# Design review: an antibody Fv against a Streptococcus parauberis protein

The target is a conserved domain protein from Streptococcus parauberis.

Target sequence: MIKMRKLLISGAALTTSLGLMLISDTQTVVAEGQTPAVVAPGPVTGRQVIVTSNYRKDTTIMDIGIQLGADLQGGSQAKINLLDANKQVINTIDYTLASGQGKMTAWFDMKGYPAGQYSIQVTISDRKGNETVEADPFTYPLN

Starting Fv, numbered sequentially along each chain: VH: EVQLVESGGGLVQPGGSLRLSCAASGFTFSDYHMSWVRQAPGKGLEWVSLIQYFDGTVYADSVKGRFIISRDNSKNTLYLQMNSLRAEDTAVYYCARIGIPPSMDVWGQGTTVTVSS VL: DIQLTQSPSFLSASVGDRVTITCRASQGFNKLLAWYQQKPGKAPKLLIYGTDTLQSGVPSRFSGSGSGTEFKLTISSLQPEDFATYYCQQFGQNYKATFGQGTRLEIK

The predicted pose of the binder on its target:
Amino acid sequence: MIKMRKLLISGAALTTSLGLMLISDTQTVVAEGQTPAVVAPGPVTGRQVIVTSNYRKDTTIMDIGIQLGADLQGGSQAKINLLDANKQVINTIDYTLASGQGKMTAWFDMKGYPAGQYSIQVTISDRKGNETVEADPFTYPLN
Amino acid sequence: EVQLVESGGGLVQPGGSLRLSCAASGFTFSDYHMSWVRQAPGKGLEWVSLIQYFDGTVYADSVKGRFIISRDNSKNTLYLQMNSLRAEDTAVYYCARIGIPPSMDVWGQGTTVTVSS
Amino acid sequence: DIQLTQSPSFLSASVGDRVTITCRASQGFNKLLAWYQQKPGKAPKLLIYGTDTLQSGVPSRFSGSGSGTEFKLTISSLQPEDFATYYCQQFGQNYKATFGQGTRLEIK
């Protein structure tokens, strides 16, 4: 039985006020393991992007789920990059989300890639700008 | 005995709406991606939409923005909300389970949707 | 999107014949190609997945092969129950699926 696992964001609840220092990729980057926390019951809000990734049980397939906050659901473009250990883009998936669509899915078959570390970068673009999130890195092959 | 049973098809006018259901049994529904596939009279198979086991979705361009796939894992049921229906949406609609590795390894019997004035 | 084109679209053959149906992709993709059999008035049935893996319960006279942009379904000795329409199908990485247009196999 394979279950999707959402990783909890340890304590970094996207708080940008009250003196907390957040590291972003324009000035700062939050370290590995950065997956938006599973928020206690409630919708994904604002321009938040939540990315989950898990190997499909007994396969080389990395399944990717993406949830969009309400302000990103007016019609947007998703770009999903597979990055190698050197942060080079080695595969890309594009998908156009319809107005009202707040969830999407994709996958990468890792078969044929060199053994090593990889990560998923998702960019959601609309008329108001871009939102970019990296999911937790993963290893191929799975140990 | 893995089973998928579609329901909710019928006659609807252009611009109308219809909701299809697919009841699943004989397997752990929440472990599987699910899909809708349609077949217009006398035509081939056309993929419509897919939903991941954790609710991620994807749509064919022909239905994107009009159709909404969803699932209720507590009821072992897949849904397709069809809005702004057009004559070209007339088809038998099949529910399919996505196997591991991906393939449509279980199919329902289909439910017929007719969009006509 | 990846388009799949089957050839031939129509095939007439006799019981006992060996037949091959070809599925050609518009561009290369992963090898997650599947083949389905459909009889009139019935739902499709999975025959082959992963290009060459036989689904449980499918007779061994069916086989699949291919790579790159060209894939084949072979029936080594046709039986009366094999006269049907056959479809190839693939999943893109965004889980968009594409079916071939179908190959109708009829008794000669």
């Amino acid at each position: 039985m394979i279950k999707m696992r959402k990783l909890l964001i340890s304590g970094a609840a996207l708080t940008t006020s009250l003196g907390l220092m957040l590291i972003s990729d324009t000035q700062t980057v939050v370290a590995e393991g950065q997956t938006p926390a599973v928020v206690a019951p409630g919708p994904v809000t604002g321009r938040q992007v939540i990315v989950t990734s898990n190997y499909r049980k007994d396969t080389t397939i990395m399944d990717i789920g993406i949830q969009l906050g309400a302000d990103l659901q007016g019609g947007s473009q998703a770009k999903i990059n597979l990055l190698d250990a050197n942060k080079q883009v080695i595969n890309t998936i594009d998908y156009t989300l319809a107005s009202g669509q707040g969830k999407m899915t994709a996958w990468f078959d890792m078969k044929g890639y060199p053994a090593g570390q990889y990560s998923i970068q998702v960019t959601i673009s609309d008329r108001k700008g871009n939102e970019t999130v990296e999911a937790d890195p993963f290893t191929y092959p799975l140990n | 005995e893995v089973q998928l049973v579609e329901s909710g098809g019928g006659l609807v006018q252009p611009g109308g709406s219809l909701r299809l259901s697919c009841a699943a049994s004989g397997f752990t529904f929440s472990d599987y991606h699910m899909s809708w596939v349609r077949q217009a009279p006398g035509k081939g198979l056309e993929w419509v939409s897919l939903i991941q086991y954790f609710d991620g979705t994807v749509y064919a361009d022909s239905v994107k923005g009009r159709f909404i796939i969803s699932r209720d894992n507590s009821k072992n049921t897949l849904y397709l909300q069809m809005n702004s229906l057009r004559a070209e949406d007339t088809a038998v609609y099949y529910c399919a389970r996505i196997g591991i590795p991906p393939s449509m390894d279980v199919w329902g019997q289909g439910t017929t949707v007719t969009v006509s004035s | 999107d990846i388009q799949l084109t089957q050839s031939p679209s129509f095939l007439s053959a006799s019981v006992g014949d060996r037949v091959t149906i070809t599925c050609r992709a518009s561009q290369g993709f992963n090898k997650l190609l599947a083949w389905y059999q459909q009889k009139p008035g019935k739902a499709p049935k999975l025959l082959i997945y992963g290009t060459d893996t036989l689904q449980s319960g499918v007779p061994s006279r069916f086989s699949g092969s291919g790579s790159g942009t060209e894939f084949k379904l072979t029936i080594s000795s046709l039986q009366p129950e094999d006269f049907a329409t056959y479809y190839c199908q693939q999943f893109g990485q965004n889980y968009k699926a594409t079916f071939g247009q179908g190959t109708r196999l009829e008794i000669k």

All structures and binding changes here are computed from predicted interfaces, and none is measured.

## Step 1: heavy-chain G56R

Heavy-chain G56, in CDR-H2, lightly brushes target K103, M104 and T105. Replacing it with arginine makes the predicted hold on the target much looser. The variant cannot be placed reliably, so its contacts are unknown. A long, positive side chain may not fit where glycine sits, particularly near target K103.

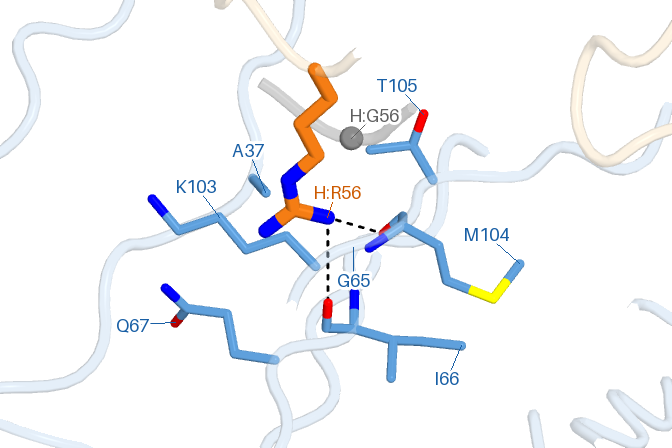
Heavy-chain G56R near target K103, M104 and T105, with the old residue in gray, the new one in orange and target residues in blue. The close-ups each come from a single predicted structure, whose polar contacts are dashed; the description keeps to bonds found in a majority of the models.

## Step 2: light-chain N94T

Light-chain N94, in CDR-L3, makes only glancing contact with target I93, D94 and T105 through W107. Threonine here renders the binder much stickier in the model, and the variant becomes the parent sequence.

T94 rests against target Y95, and its backbone hydrogen-bonds to target T105. Elsewhere, heavy-chain Y53 reaches target N54, while heavy-chain F54, V58 and K64 give up contacts. Threonine's branched side chain may steady the loop against the target's strands.

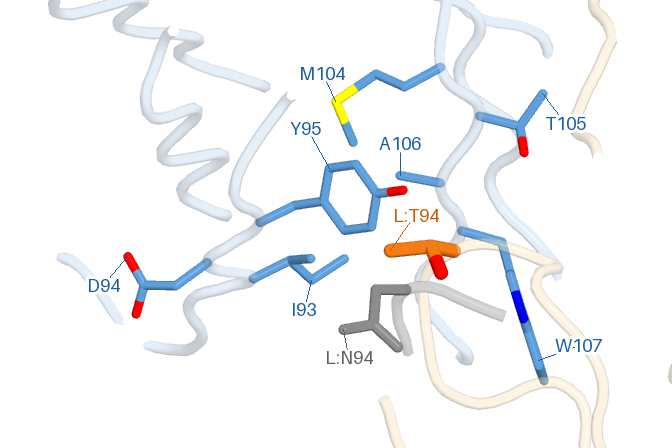
Light-chain N94T beside target Y95, T105 and W107.

## Step 3: heavy-chain H33F and T57D

Heavy-chain H33, in CDR-H1, hydrogen-bonds to target D63, and heavy-chain T57, in CDR-H2, skims target K103 through T105. It seems that H33F with T57D is highly unfavorable to predicted binding.

No reliable complex emerges. Phenylalanine cannot hydrogen-bond to the target aspartate, which is a plausible cost, but its effect cannot be separated from that of the added charge at position 57.

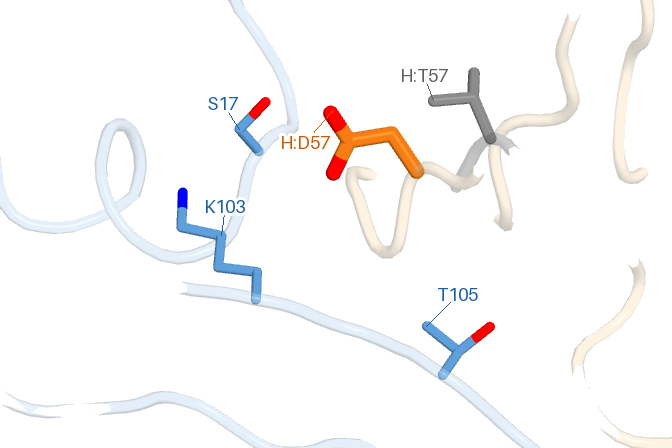
Heavy-chain T57D near target K103 and T105.

## Step 4: light-chain Y95L

Light-chain Y95, in CDR-L3, hydrogen-bonds to target D63 and lies against both D63 and target W107. With leucine in its place, the computed grip is much weaker.

L95 touches target T105 and W107 but has no hydroxyl to offer D63. Added contacts from heavy-chain F54 and I100 do not compensate. The site probably needs tyrosine's combination of a broad ring and a polar tip.

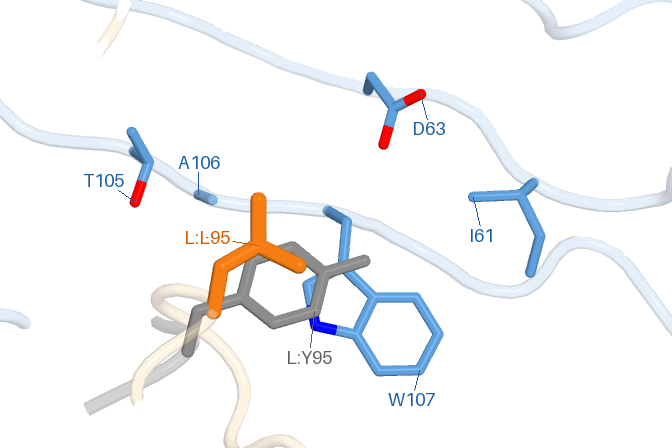
Light-chain Y95L among target D63, T105 and W107.

## Step 5: light-chain L32I and Q93R

Light-chain L32, in CDR-L1, leans on target W107. Light-chain Q93, in CDR-L3, lies against target I93 and forms a backbone-to-backbone hydrogen bond with W107. Together, L32I and Q93R leave the modelled binder about as sticky as before, and the parent sequence stays.

The existing contacts survive, and R93 adds hydrogen bonds to target N91 and the backbone of target T92. These may be worth little in competition with water, or the two mutations may offset each other.

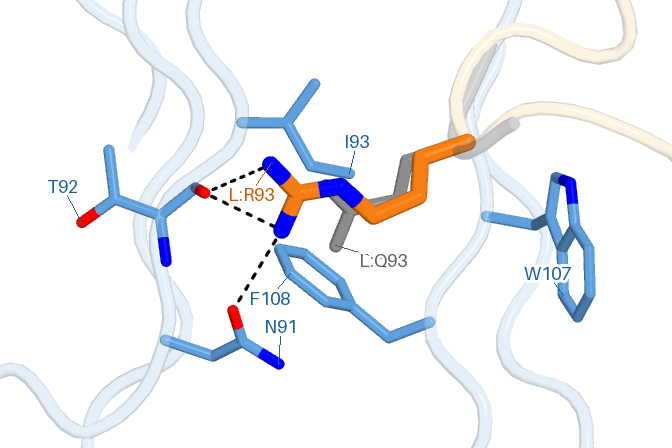
Light-chain Q93R beside target N91, T92, I93 and W107.

## Step 6: light-chain G92Y

Light-chain G92, in CDR-L3, hydrogen-bonds to target W107 through its backbone. Tyrosine at this position appears unfavorable to predicted binding.

The backbone bond persists, and the ring finds no target partner. Heavy-chain I100 and light-chain Q93 even gain contacts, so the interface does not explain the decline. The loop may prefer a backbone shape that glycine adopts more easily.

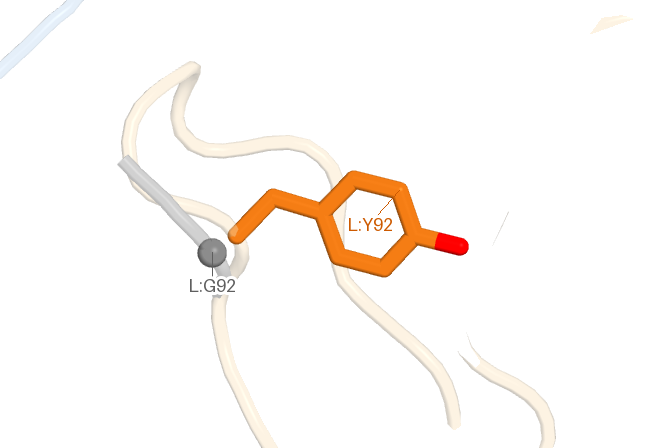
Light-chain G92Y, with no target residue close enough to be drawn.

## Step 7: heavy-chain I100W

Heavy-chain I100, in CDR-H3, grazes R56 and T59 in a target loop. Changing it to tryptophan greatly loosens the predicted hold.

W100 makes fuller contact with both residues, so lost contact is not the explanation. A large, rigid ring may be awkward to accommodate against this polar loop.

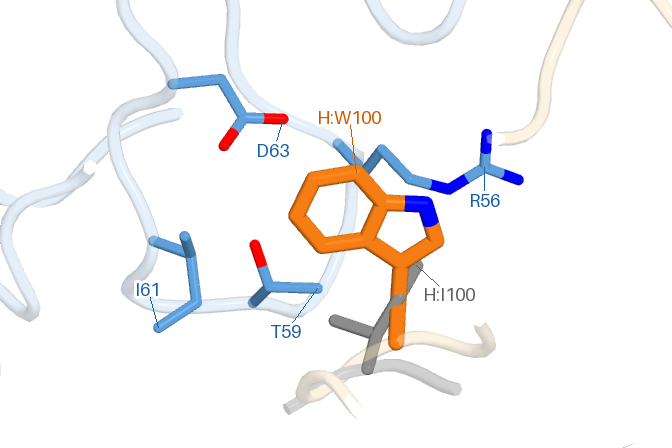
Heavy-chain I100W beside target R56 and T59.

## Step 8: light-chain T94N and K96A

Light-chain T94 and K96, in CDR-L3, both touch target Y95, and the T94 backbone bonds to target T105. The combination of T94N and K96A makes the binder far less sticky in the model.

The binder settles in a different position, and A96 has no lasting contact with the target. N94 makes the same contacts as T94, so those contacts alone do not explain threonine's advantage in step 2. Undoing that mutation probably contributes here, while the share due to K96A is unknown.

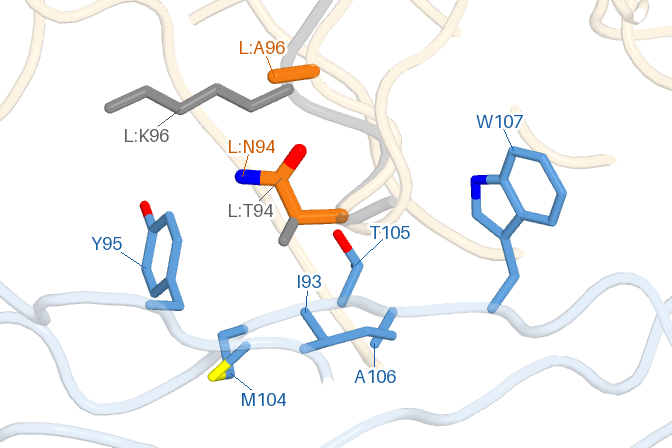
Light-chain T94N and K96A near target Y95, T105 and W107.

## Step 9: heavy-chain D31E and light-chain F91Y

Heavy-chain D31, in CDR-H1, bonds through its backbone to target R56, and light-chain F91, in CDR-L3, just reaches target W107. Placed in the parent sequence, D31E and F91Y seem strongly unfavorable to computed binding.

Both new residues keep the old contacts, and heavy-chain I100 sits closer against target R56 and T59. The contacts offer no reason for the loss, and neither mutation can be singled out.

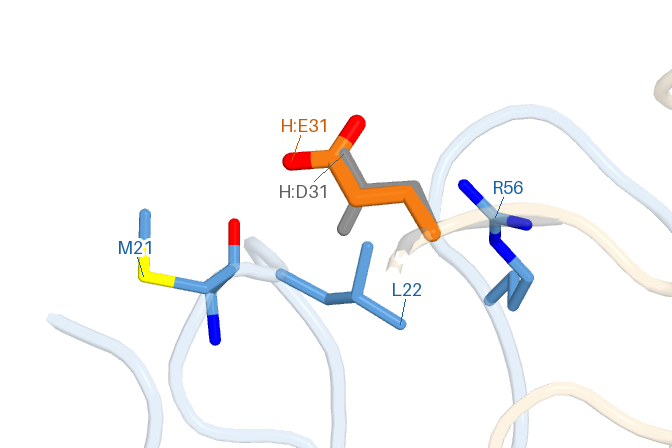
Heavy-chain D31E near target R56, with the old binder laid onto the new pose.

## Step 10: heavy-chain P102L and light-chain F29I

Heavy-chain P102, in CDR-H3, sits against target I61 and W107, while light-chain F29, in CDR-L1, has no persistent target contact. With P102L and F29I, the predicted hold is tighter, and both mutations enter the parent sequence.

L102 keeps the same partners, and I29 stays out of the interface. Heavy-chain F54 gains contact with target G65, heavy-chain I100 with target T59, and light-chain Q93 adds a hydrogen bond to the target W107 backbone. Leucine may fill the hydrophobic patch better, or I29 may adjust the neighboring loops.

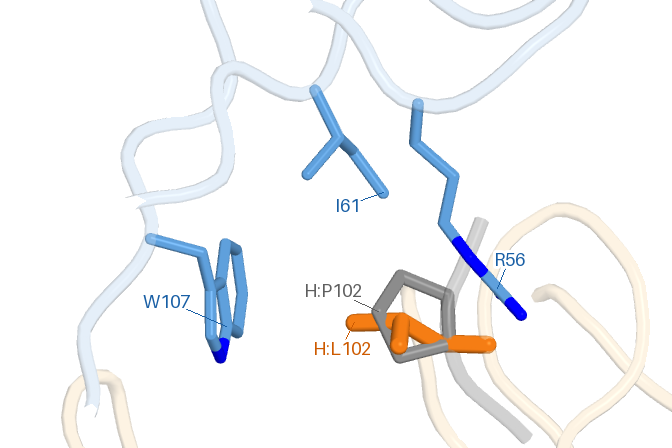
Heavy-chain P102L beside target R56, I61 and W107.

## Step 11: heavy-chain G56S and P101D

Heavy-chain G56 lightly touches target T105, and the backbone of heavy-chain P101, in CDR-H3, hydrogen-bonds to target R56. G56S with P101D renders the modelled binder much less sticky.

The binder moves on the target. D101 forms a salt bridge with target K111 in place of the R56 bond, heavy-chain I100 leaves target T59, and S56 only brushes target G65 and T105. Losing proline may unsettle CDR-H3, though position 56 may also be too cramped for a side chain.

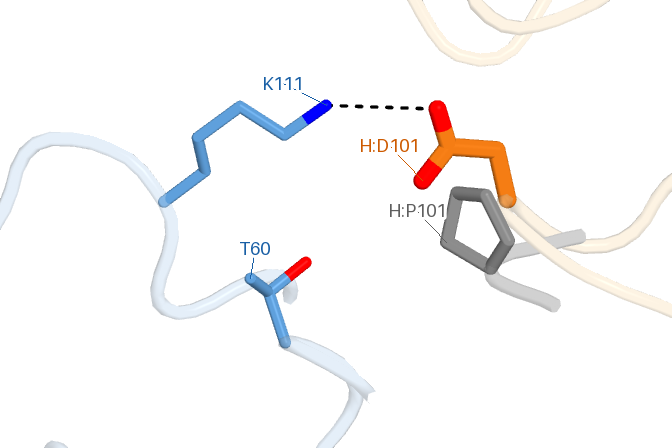
Heavy-chain P101D near target T60 and K111, with the old binder laid onto the new pose.

## Step 12: heavy-chain D55Y and P101R

Heavy-chain D55, in CDR-H2, skims target K103, while heavy-chain P101 has its backbone bond to target R56. Introducing D55Y and P101R appears unfavorable to predicted binding.

Y55 lies against target V39, A40 and P41, and heavy-chain F54 trades target G65 for V38. R101 bonds to target T60 and forms a salt bridge with target D109, but sits near the like charge of target K111. The bond to R56 and the heavy-chain I100 contact with target T59 disappear. Losing this grip on the target loop may outweigh the additions, although D55Y could share the cost.

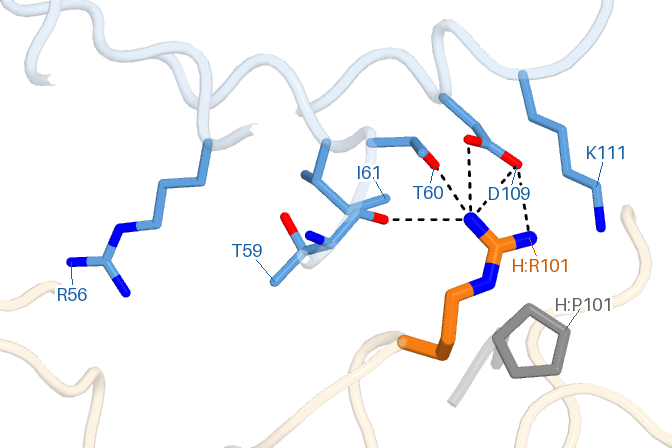
Heavy-chain P101R among target R56, T60, D109 and K111.

## Step 13: heavy-chain Q52S and I100K

Heavy-chain Q52, in CDR-H2, touches target T105 and hydrogen-bonds to the backbone of target I64. Heavy-chain I100 now lies against target R56 and T59. Q52S and I100K together tighten the computed hold, and both are carried forward.

S52 keeps the T105 contact and hydrogen-bonds to that residue instead, while K100 stays against T59. Heavy-chain F54 loses target T52 and I64, and light-chain T94 loses its backbone bond to T105. A small hydroxyl may suit T105, and flexible lysine may suit the polar loop better than isoleucine or tryptophan, but neither mutation is tested alone.

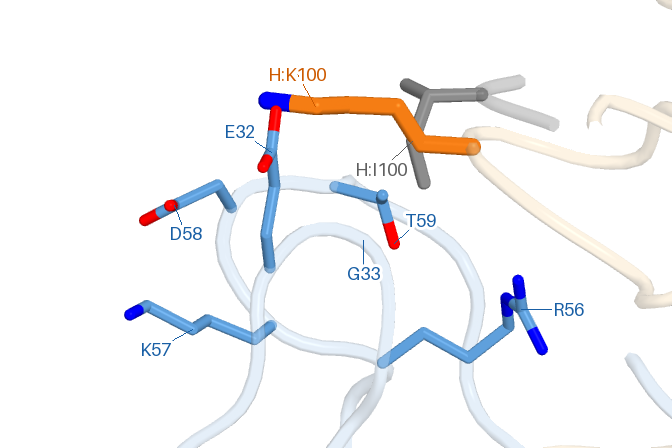
Heavy-chain I100K beside target R56, D58 and T59.

## Step 14: heavy-chain P101D and light-chain Q93R

Heavy-chain P101 bonds to target R56 and touches target T59. Light-chain Q93 lies against target I93 and W107 and bonds to the W107 backbone. P101D with Q93R is predicted to make the binder far less sticky.

The model finds no dependable placement. Because Q93R was tolerated in step 5 and every variant lacking P101 has declined, P101D is the likelier cause. Q93 has gained contacts since step 5, however, so its replacement may also matter.

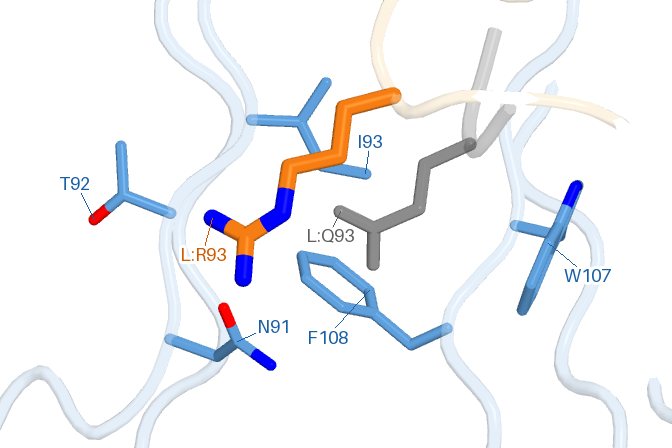
Light-chain Q93R near target N91, I93 and W107, with the variant laid onto the earlier design's pose.

## Step 15: heavy-chain Y32N and F54N

Heavy-chain Y32, in CDR-H1, has no lasting target contact, and heavy-chain F54, in CDR-H2, rests on target G65. Y32N with F54N seems largely inconsequential for predicted binding, so the parent sequence is retained.

N32 remains out of contact. The new heavy-chain N54 hydrogen-bonds to target T105, and heavy-chain Y53 bonds to target N54. These polar contacts may roughly make up for the lost ring.

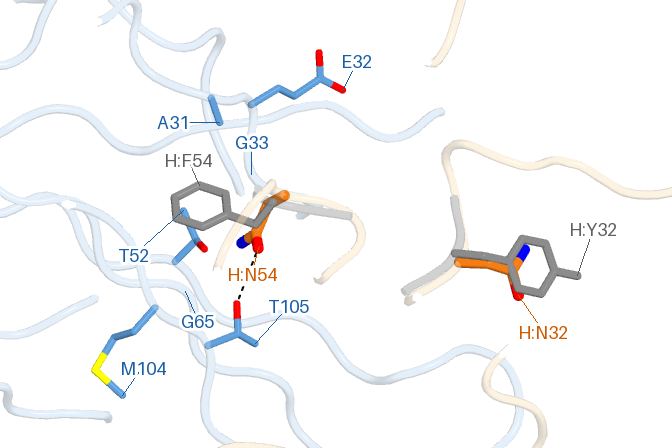
Heavy-chain F54N and Y32N with target T52, G65 and T105.

## The resulting design

The best design comes from step 13 and carries heavy-chain Q52S, I100K and P102L with light-chain F29I and N94T. It is predicted to bind far better than the starting Fv, and its interface is modelled with confidence.

Final sequence: VH: EVQLVESGGGLVQPGGSLRLSCAASGFTFSDYHMSWVRQAPGKGLEWVSLISYFDGTVYADSVKGRFIISRDNSKNTLYLQMNSLRAEDTAVYYCARIGKPLSMDVWGQGTTVTVSS VL: DIQLTQSPSFLSASVGDRVTITCRASQGINKLLAWYQQKPGKAPKLLIYGTDTLQSGVPSRFSGSGSGTEFKLTISSLQPEDFATYYCQQFGQTYKATFGQGTRLEIK

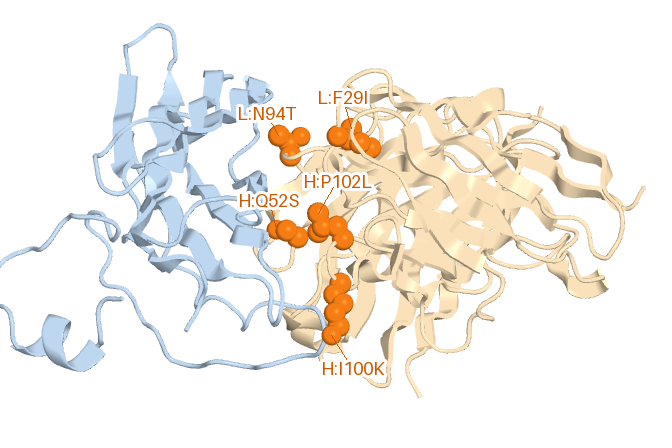
The whole final complex, with the target in pale blue, the binder in pale orange and side chains that differ from the start as orange spheres.

## What this target wants

The predictions favor a binder that covers the target strand from T105 to W107 and offers hydrogen bonds to target D63. Light-chain Y95 does both, with heavy-chain H33 also bonding to D63. Light-chain N30 and L32 and heavy-chain L102 surround target W107, while light-chain G92 and Q93 bond to it through their backbones. The clearest single gain is threonine at light-chain 94, against target Y95.

At the target loop bearing R56 and T59, the predictions favor backbone hydrogen bonds from heavy-chain G99 and P101. Lysine at heavy-chain 100, leucine at 102 and a small hydroxyl at 52, facing target T105, also look suitable, though each is supported only as part of a pair.

The modelled results argue against arginine at heavy-chain 56, tryptophan at heavy-chain 100, tyrosine at light-chain 92 and leucine at light-chain 95. Paired mutations also suggest keeping heavy-chain H33 and P101. Extra contacts or salt bridges are not enough by themselves to improve predicted binding.